Engineer: The target is the ribonuclease VapC from Pseudonocardiales, and the site is a mostly helical surface where a hydrophobic patch lies among charged residues.

Target sequence: MIASTSAYPGADGMLAFIDAAVIAYTRYDAPQRQACTEIMLWVAEGRLPATTSVLVIEEVWHLEFRGRPPLPVGTAQVASELFPVLLSVTPDHLRDAMRRDSPGLGTADRLHAAVAIEAGCEVIVTTDRAFDGLDGLRRVDPLDTAAVKALVGG

Starting minibinder, 64 residues: MTEKQIIKAIKFLLDIIKTLKKELDDDDDDDDDDDNIELFAELLKRTKKYVKEYKRRRRRRRRR

Folding the sequences together gives this model.
Amino acid sequence: MIASTSAYPGADGMLAFIDAAVIAYTRYDAPQRQACTEIMLWVAEGRLPATTSVLVIEEVWHLEFRGRPPLPVGTAQVASELFPVLLSVTPDHLRDAMRRDSPGLGTADRLHAAVAIEAGCEVIVTTDRAFDGLDGLRRVDPLDTAAVKALVGG
Amino acid sequence: MTEKQIIKAIKFLLDIIKTLKKELDDDDDDDDDDDNIELFAELLKRTKKYVKEYKRRRRRRRRR
């Protein structure tokens, strides 16, 4: 129902899944900060058709407790409000993730891939190179300025 | 952007600006200051734009 492009801006068939690192880097003094902040602004503006899952938001929320340094309190909630839709994580996603033989991907990342693919995301925006070469989902590095700008179209 | 999207974007921007301001005020690890100052300025510029747009829409909606 919600997984179709008819529910999202950018009806030209591209939907991006935003990884927790993109949200987290908006708050860390790191080289990725400016690029990740701009990506999240494009999401907020509706210029980047994007979604994420409740599991990604939980990861950001976890970093408010256990990050080094901890993310500012409220980071996860504020970021979650920028997405038109937050994707649920279901038993079918878990089963798909468990069947996936993706060397280098941890269990949470395999679950992100399952959720993103089932939702019709073409792209995952993440710094984690372990997503390179994944069948059904293309990685875009936030620091690859040309690739990121291509997602927005302008 | 809807009025609600504008508010959410403002909240996001202010939250990041608050963090950046604390870093610029408290931290003397200066090798990132120019990039962070430029980001701070850009975020302030964007926030002002959205606040102005929000005020304009609120005035039009207002019936008081």

How do they meet?

Analyst: Every structure and binding effect here is computed, with no experimental measurement behind it. On binder helix 1, Phe12 lies against the target's Met40, Leu41, Val78 and Leu82, while Lys11, Asp15 and Glu23 form salt bridges with target Glu81, Arg27 and Arg33, respectively. Binder helix 2 follows the target from Asp29 to Glu45.

Engineer: What do Phe12Ser and Ile16Asp in the binder do to complex formation?

Analyst: It is predicted to be strongly disfavoured, so the start remains the working design. Phe12 covers the hydrophobic patch and Ile16 touches target Arg27. The candidate cannot be placed reliably, leaving its contacts unknown, but small polar replacements probably strip helix 1 of needed nonpolar surface.

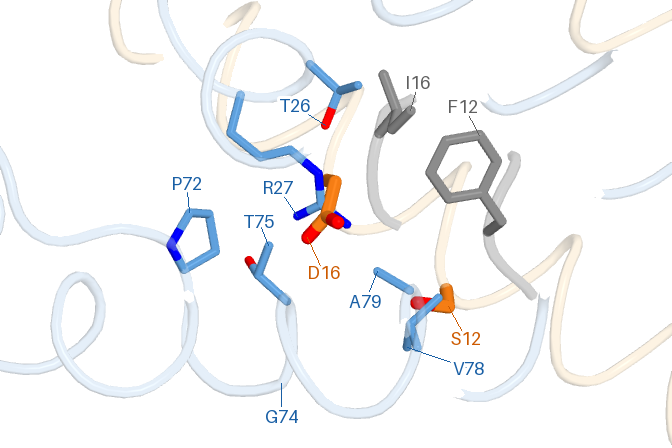
Phe12Ser and Ile16Asp overlaid on the earlier pose, with old side chains gray, new ones orange and target residues, including Thr26, Arg27 and Val78, blue. In every panel, a dashed line is a polar contact in that particular model; only those that persist from model to model count as bonds in the text.

Engineer: Is the candidate with Lys8Met and Lys11Glu going to bind worse?

Analyst: Yes, it is predicted to, and neither change is kept. On helix 1, Met8 retains lysine's contact with target Glu81 and adds Leu82. Glu11, however, loses the salt bridge to Glu81, and reversing a charge near that acid may outweigh the added packing.

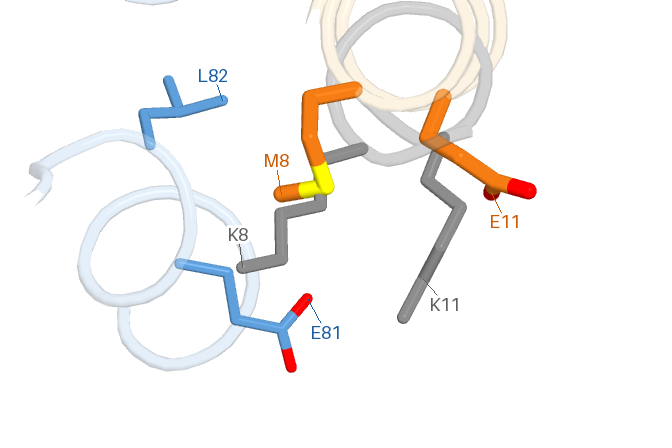
Lys8Met and Lys11Glu beside target Glu81 and Leu82.

Engineer: How does binding shift, if at all, with Asp15Ala and Ile37Lys?

Analyst: Predicted binding shifts upward, and this becomes the working design. Position 15 trades its salt bridge with target Arg27 for a backbone hydrogen bond, and binder Ile16 loses its hold on that arginine. Position 37, on helix 2, has no steady target contact before or after. The binder's loop residue Asp32 is no longer near target Asp29, so reduced repulsion may help, though neither change can be credited alone.

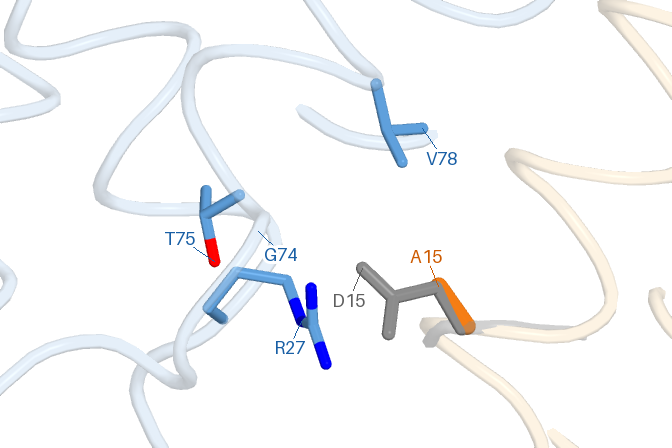
Asp15Ala near target Arg27, Thr75 and Val78.

Engineer: Do Ala15Leu and Tyr50Phe reduce binding?

Analyst: Yes, they reduce predicted binding, so Ala15 and Tyr50 stay. Leu15 keeps the backbone bond and adds packing against target Arg27 and Val78. Phe50, on helix 2, still touches target Glu45 but lacks the hydroxyl that bonds to it. Binder Asp32 also returns near target Asp29, so the cost has several possible sources.

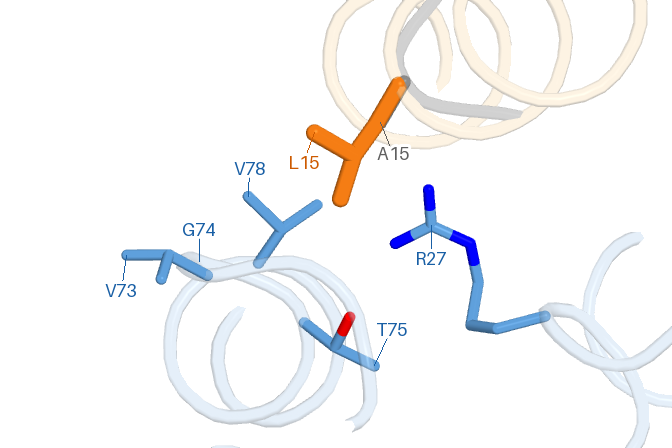
Ala15Leu with target Arg27, Gly74 and Val78.

Engineer: What is the outlook for the complex with Asn36Tyr and Glu38Ala?

Analyst: Its formation is predicted to be disfavoured, and both helix 2 changes are dropped. Tyr36 preserves asparagine's hydrogen bond to target Asp29 and also leans against that residue. Binder position 38 makes no lasting contact either way. These contacts don't explain the decline.

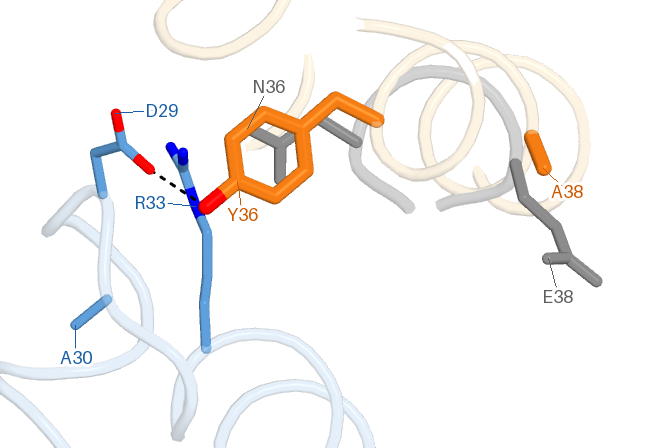
Asn36Tyr and Glu38Ala with target Asp29, Ala30 and Arg33.

Engineer: Will Lys11Leu with Glu23Trp bind worse?

Analyst: Yes, worse in the prediction, so the working design stands. Lys11 only grazes the target in that design, and Leu11 makes no steady contact. Trp23 spreads over target Arg27, Tyr28, Asp29 and Arg33 but gives up the salt bridge to Arg33. Binder Arg46 also loses its bridge to target Glu45. Broader packing apparently fails to repay the lost charge pairs.

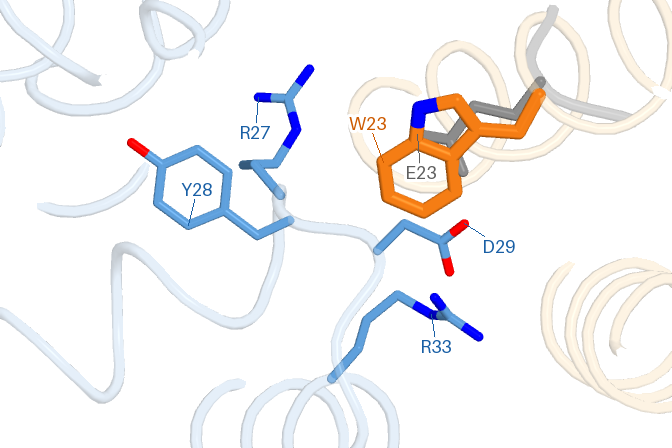
Glu23Trp among target Arg27, Tyr28, Asp29 and Arg33.

Engineer: Can you tell me how binding moves with Phe12Tyr and Leu43Ala?

Analyst: Computed binding moves downward, and the candidate is set aside. Tyr12 stays on the hydrophobic patch and hydrogen-bonds to the backbone of target Thr37, while Ala43 on helix 2 loses leucine's contact with that threonine. Burying a hydroxyl, shortening the leucine or both could be responsible.

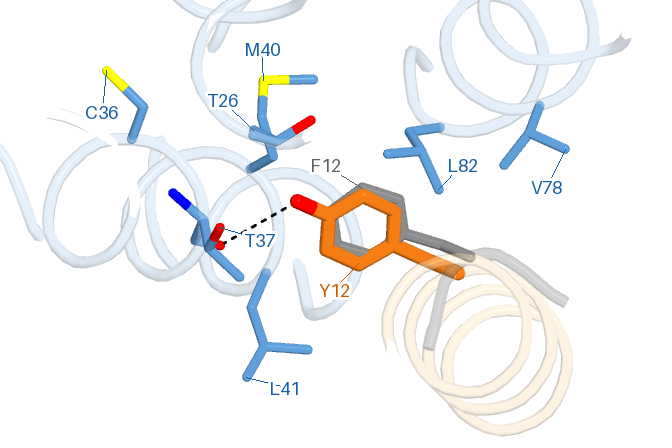
Phe12Tyr with target Thr37, Met40, Leu41, Val78 and Leu82.

Engineer: Does pairing Leu20Glu with Leu43Gln weaken binding?

Analyst: Yes, predicted binding falls sharply, so both leucines stay. Leu20 on helix 1 rests against target Arg33, and Leu43 against target Thr37. Their polar replacements hardly reach those partners, and Glu20 forms no salt bridge with the arginine. Binder Asn36 also loses its bond to target Asp29. This stretch seems to prefer nonpolar side chains.

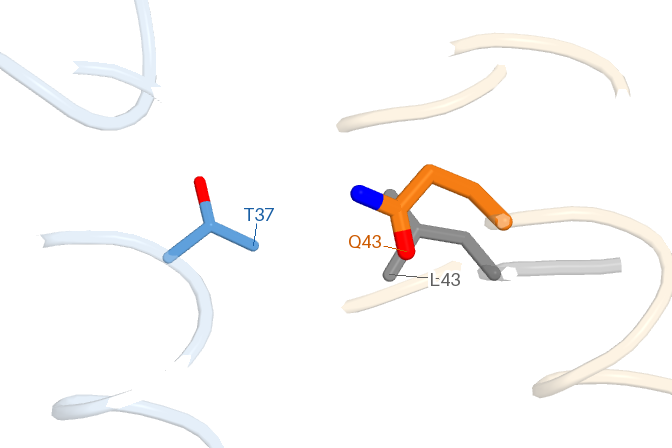
Leu43Gln beside target Thr37.

Engineer: What do you expect for complex formation with Leu20Val and Asp27Ser?

Analyst: It is predicted to be essentially unaffected, and the working design stays. The shorter Val20 only brushes target Arg33, and binder position 27 has no steady contact in either form. Target Thr37 loses binder Leu43 but gains Phe12 and Ile16, so redistributed packing may compensate.

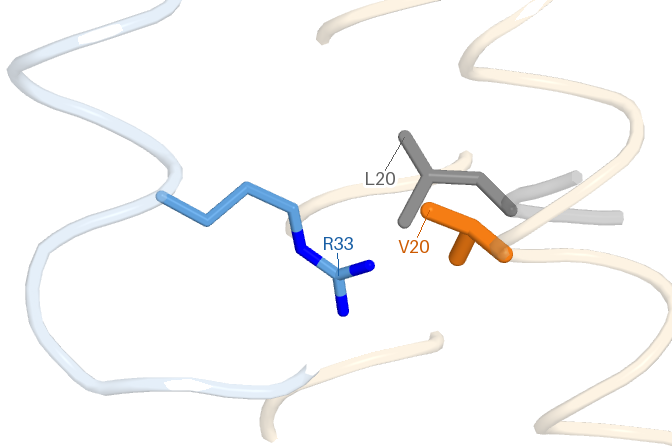
Leu20Val beside target Arg33.

Engineer: Is a candidate carrying Glu23Leu and Asn36Lys a weaker binder?

Analyst: Yes, it is modelled as weaker and is not kept. Leu23 touches target Asp29, removing a like-charge pairing but also the bridge to target Arg33. Lys36 forms a salt bridge with Asp29 while bringing its positive charge near Arg33. With opposite target charges so close together, suiting one may cost the other.

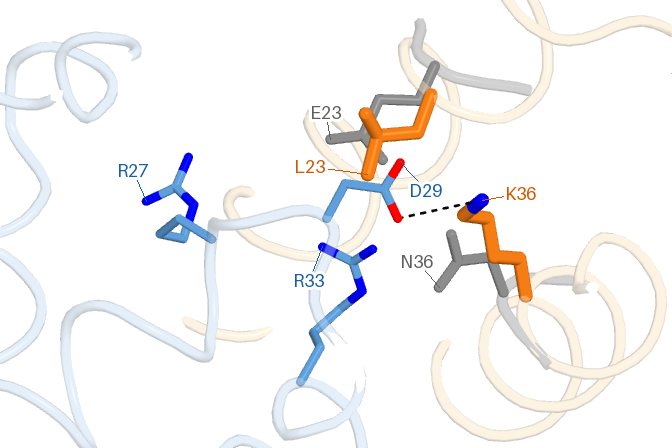
Glu23Leu and Asn36Lys with target Arg27, Asp29 and Arg33.

Engineer: Which way, if either, does binding go with Asn36His and Arg46Met?

Analyst: Predicted binding doesn't shift appreciably, and neither change is adopted. His36 preserves the hydrogen bond to target Asp29. Met46, on helix 2, gives up arginine's salt bridges to target Glu38 and Glu45 and just skims the latter. Those bridges may contribute little, or histidine may offset their loss.

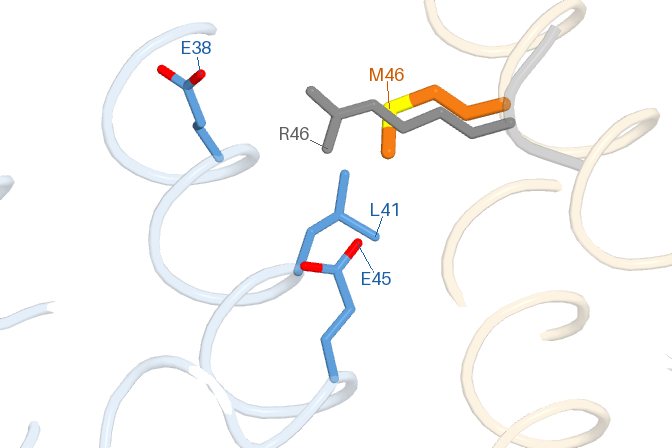
Arg46Met near target Glu38, Leu41 and Glu45.

Engineer: Do Glu23Ile and Tyr50Val lower binding?

Analyst: Yes, the predicted loss is large, and both are discarded. Ile23 touches target Asp29 and Arg33 without a salt bridge, while Val50 loses both the hydrogen bond and the packing with target Glu45. Binder Asn36 and Leu43 lose contacts too. Weakening both ends of the interface together plausibly explains the size of the drop.

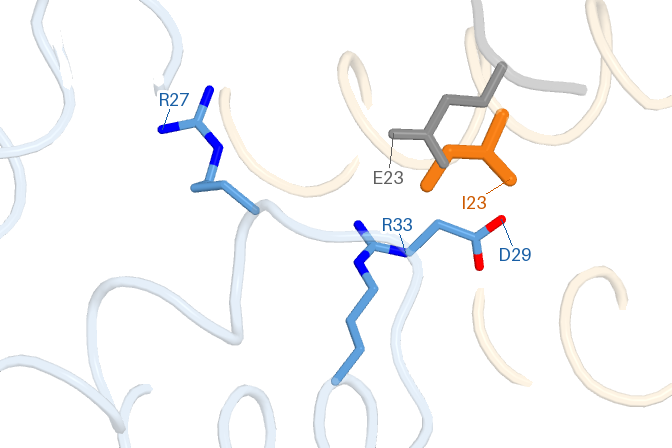
Glu23Ile near target Arg27, Asp29 and Arg33.

Engineer: How does complex formation fare with Ile16Glu and Glu23Tyr?

Analyst: It is predicted to be heavily disfavoured, so the working design is unchanged. Glu16 replaces isoleucine's light contacts with a salt bridge to target Arg27. Tyr23 bonds to the target backbone at Arg27 and Asp29 and lies against Tyr28, Asp29 and Arg33. Despite these gains, losing the Arg33 bridge and drawing a carboxylate out of water at position 16 may cost more.

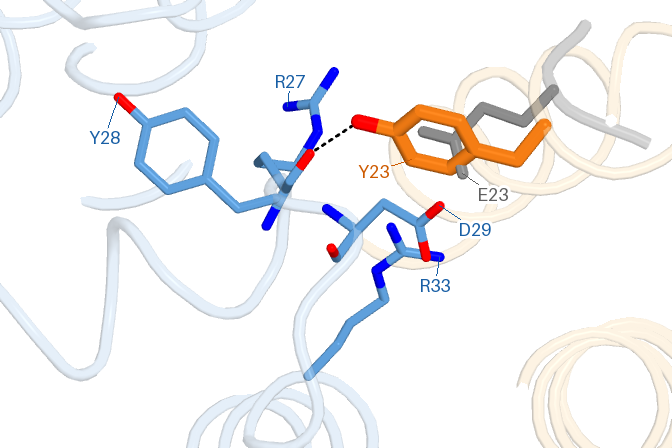
Glu23Tyr among target Arg27, Tyr28, Asp29 and Arg33.

Engineer: Will binding be worse with Phe12Leu and Asp33Thr?

Analyst: No, it is predicted to be about equal, and the candidate is not carried forward. Leu12 loses phenylalanine's contact with target Thr26 but still covers Met40, Leu41, Val78 and Leu82, suggesting that the ring is dispensable. Thr33, in the binder's loop, removes a negative charge near target Asp29, while binder Arg46 loses its bridge to target Glu45.

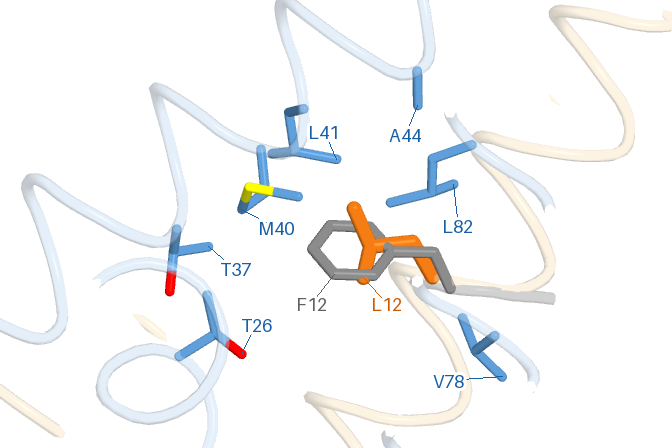
Phe12Leu with target Met40, Leu41, Val78 and Leu82.

Engineer: What shift, if any, comes from Phe12Leu with Thr19Glu?

Analyst: A downward one in predicted binding, so neither is kept. Leu12 covers the same patch again. On helix 1, Thr19 hydrogen-bonds to target Arg27, whereas Glu19 rests against target Pro72 without pairing with the arginine. Since Leu12 is tolerated in the previous candidate, that lost bond is the likelier cause.

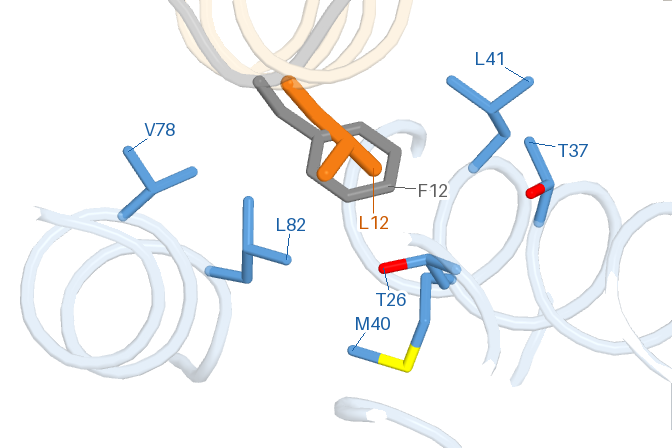
Phe12Leu near target Thr26, Met40, Leu41 and Val78.

Engineer: Does combining Leu20Val and Tyr50Phe reduce binding?

Analyst: No, computed binding holds, and the working design stays as it is. Val20 again has only a glancing contact with target Arg33, and Phe50 lies against target Glu45 without the hydrogen bond. The hydroxyl therefore seems optional here, which casts some suspicion on Leu15 in the earlier Phe50 candidate.

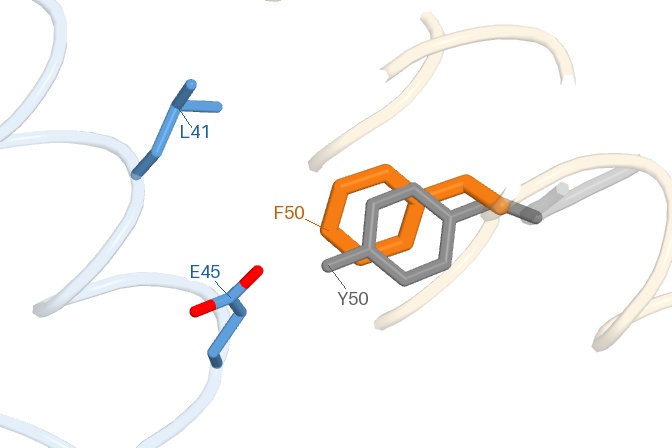
Tyr50Phe beside target Leu41 and Glu45.

Engineer: What is the effect of Lys8Asn and Phe12Val on the complex?

Analyst: Its formation is predicted to be disfavoured, and both are dropped. Asn8 touches target Leu82 in place of Glu81. Val12 keeps target Leu41 and Leu82 but loses Thr26, Met40 and Val78. Valine is hydrophobic but probably too short to span the patch.

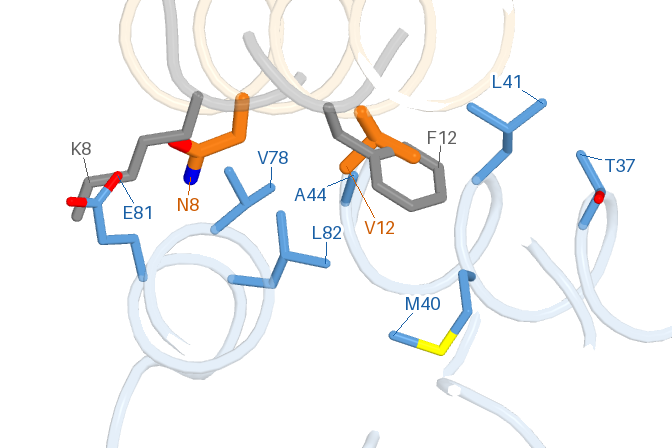
Phe12Val and Lys8Asn with target Met40, Leu41, Val78, Glu81 and Leu82.

Engineer: Is the candidate with Phe12Leu and Tyr50His going to bind worse?

Analyst: No, it is predicted to bind better and becomes the working design. Leu12 spans the hydrophobic patch, and His50 keeps both the hydrogen bond and the packing with target Glu45 using a smaller ring. Binder Gln5, Lys8 and Ile16 gain contacts with target Glu45, Leu82 and Thr26, respectively. The other Leu12 candidates show no gain, which points to His50 or the combination, perhaps through a closer fit.

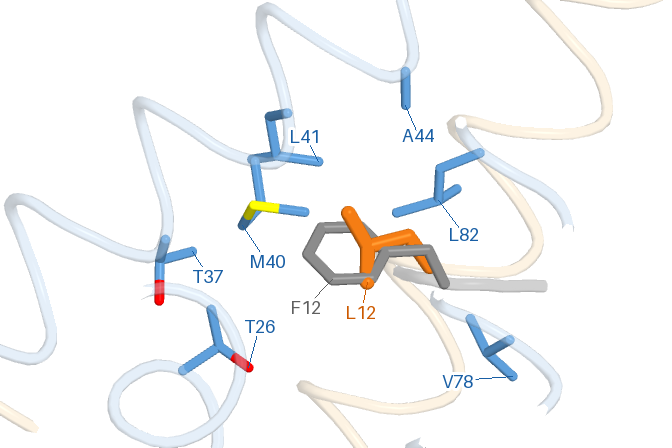
Phe12Leu among target Thr26, Met40, Leu41, Val78 and Leu82.

Engineer: Which design is best overall?

Analyst: This one, carrying Phe12Leu, Asp15Ala, Ile37Lys and Tyr50His. It is predicted to bind far better than the start, and its interface is modelled with confidence.

Final sequence: MTEKQIIKAIKLLLAIIKTLKKELDDDDDDDDDDDNKELFAELLKRTKKHVKEYKRRRRRRRRR

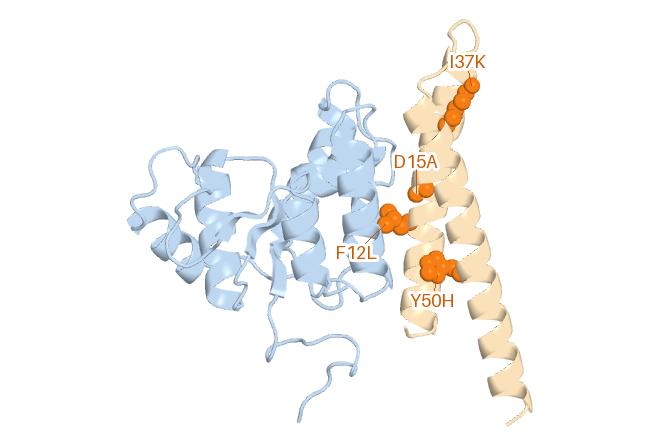
The whole final complex, with the target pale blue, the binder pale orange and the side chains that differ from the start as orange spheres.

Engineer: What does this target want from a binder?

Analyst: The predictions favour a sizeable hydrophobic side chain at binder position 12, leucine or phenylalanine, across target Met40, Leu41, Val78 and Leu82. They also favour nonpolar residues at binder positions 16, 20 and 43, with valine tolerated at 20.

Around that core, they favour binder Glu23 pairing with target Arg33, Thr19 bonding to target Arg27, and Lys11 near target Glu81. Asparagine or histidine at binder position 36 suits target Asp29, and a ring at 50, histidine in the best design, suits target Glu45. Ala15 and Lys37 are favoured as a pair, while Arg46 appears replaceable.

The predictions argue against small residues at 12 or 50, acids at 11, 16, 19 or 20, and exchanging Glu23 for a hydrophobic or aromatic side chain, even one that touches more of the target. Because the changes come in pairs, each preference at a single position remains an inference.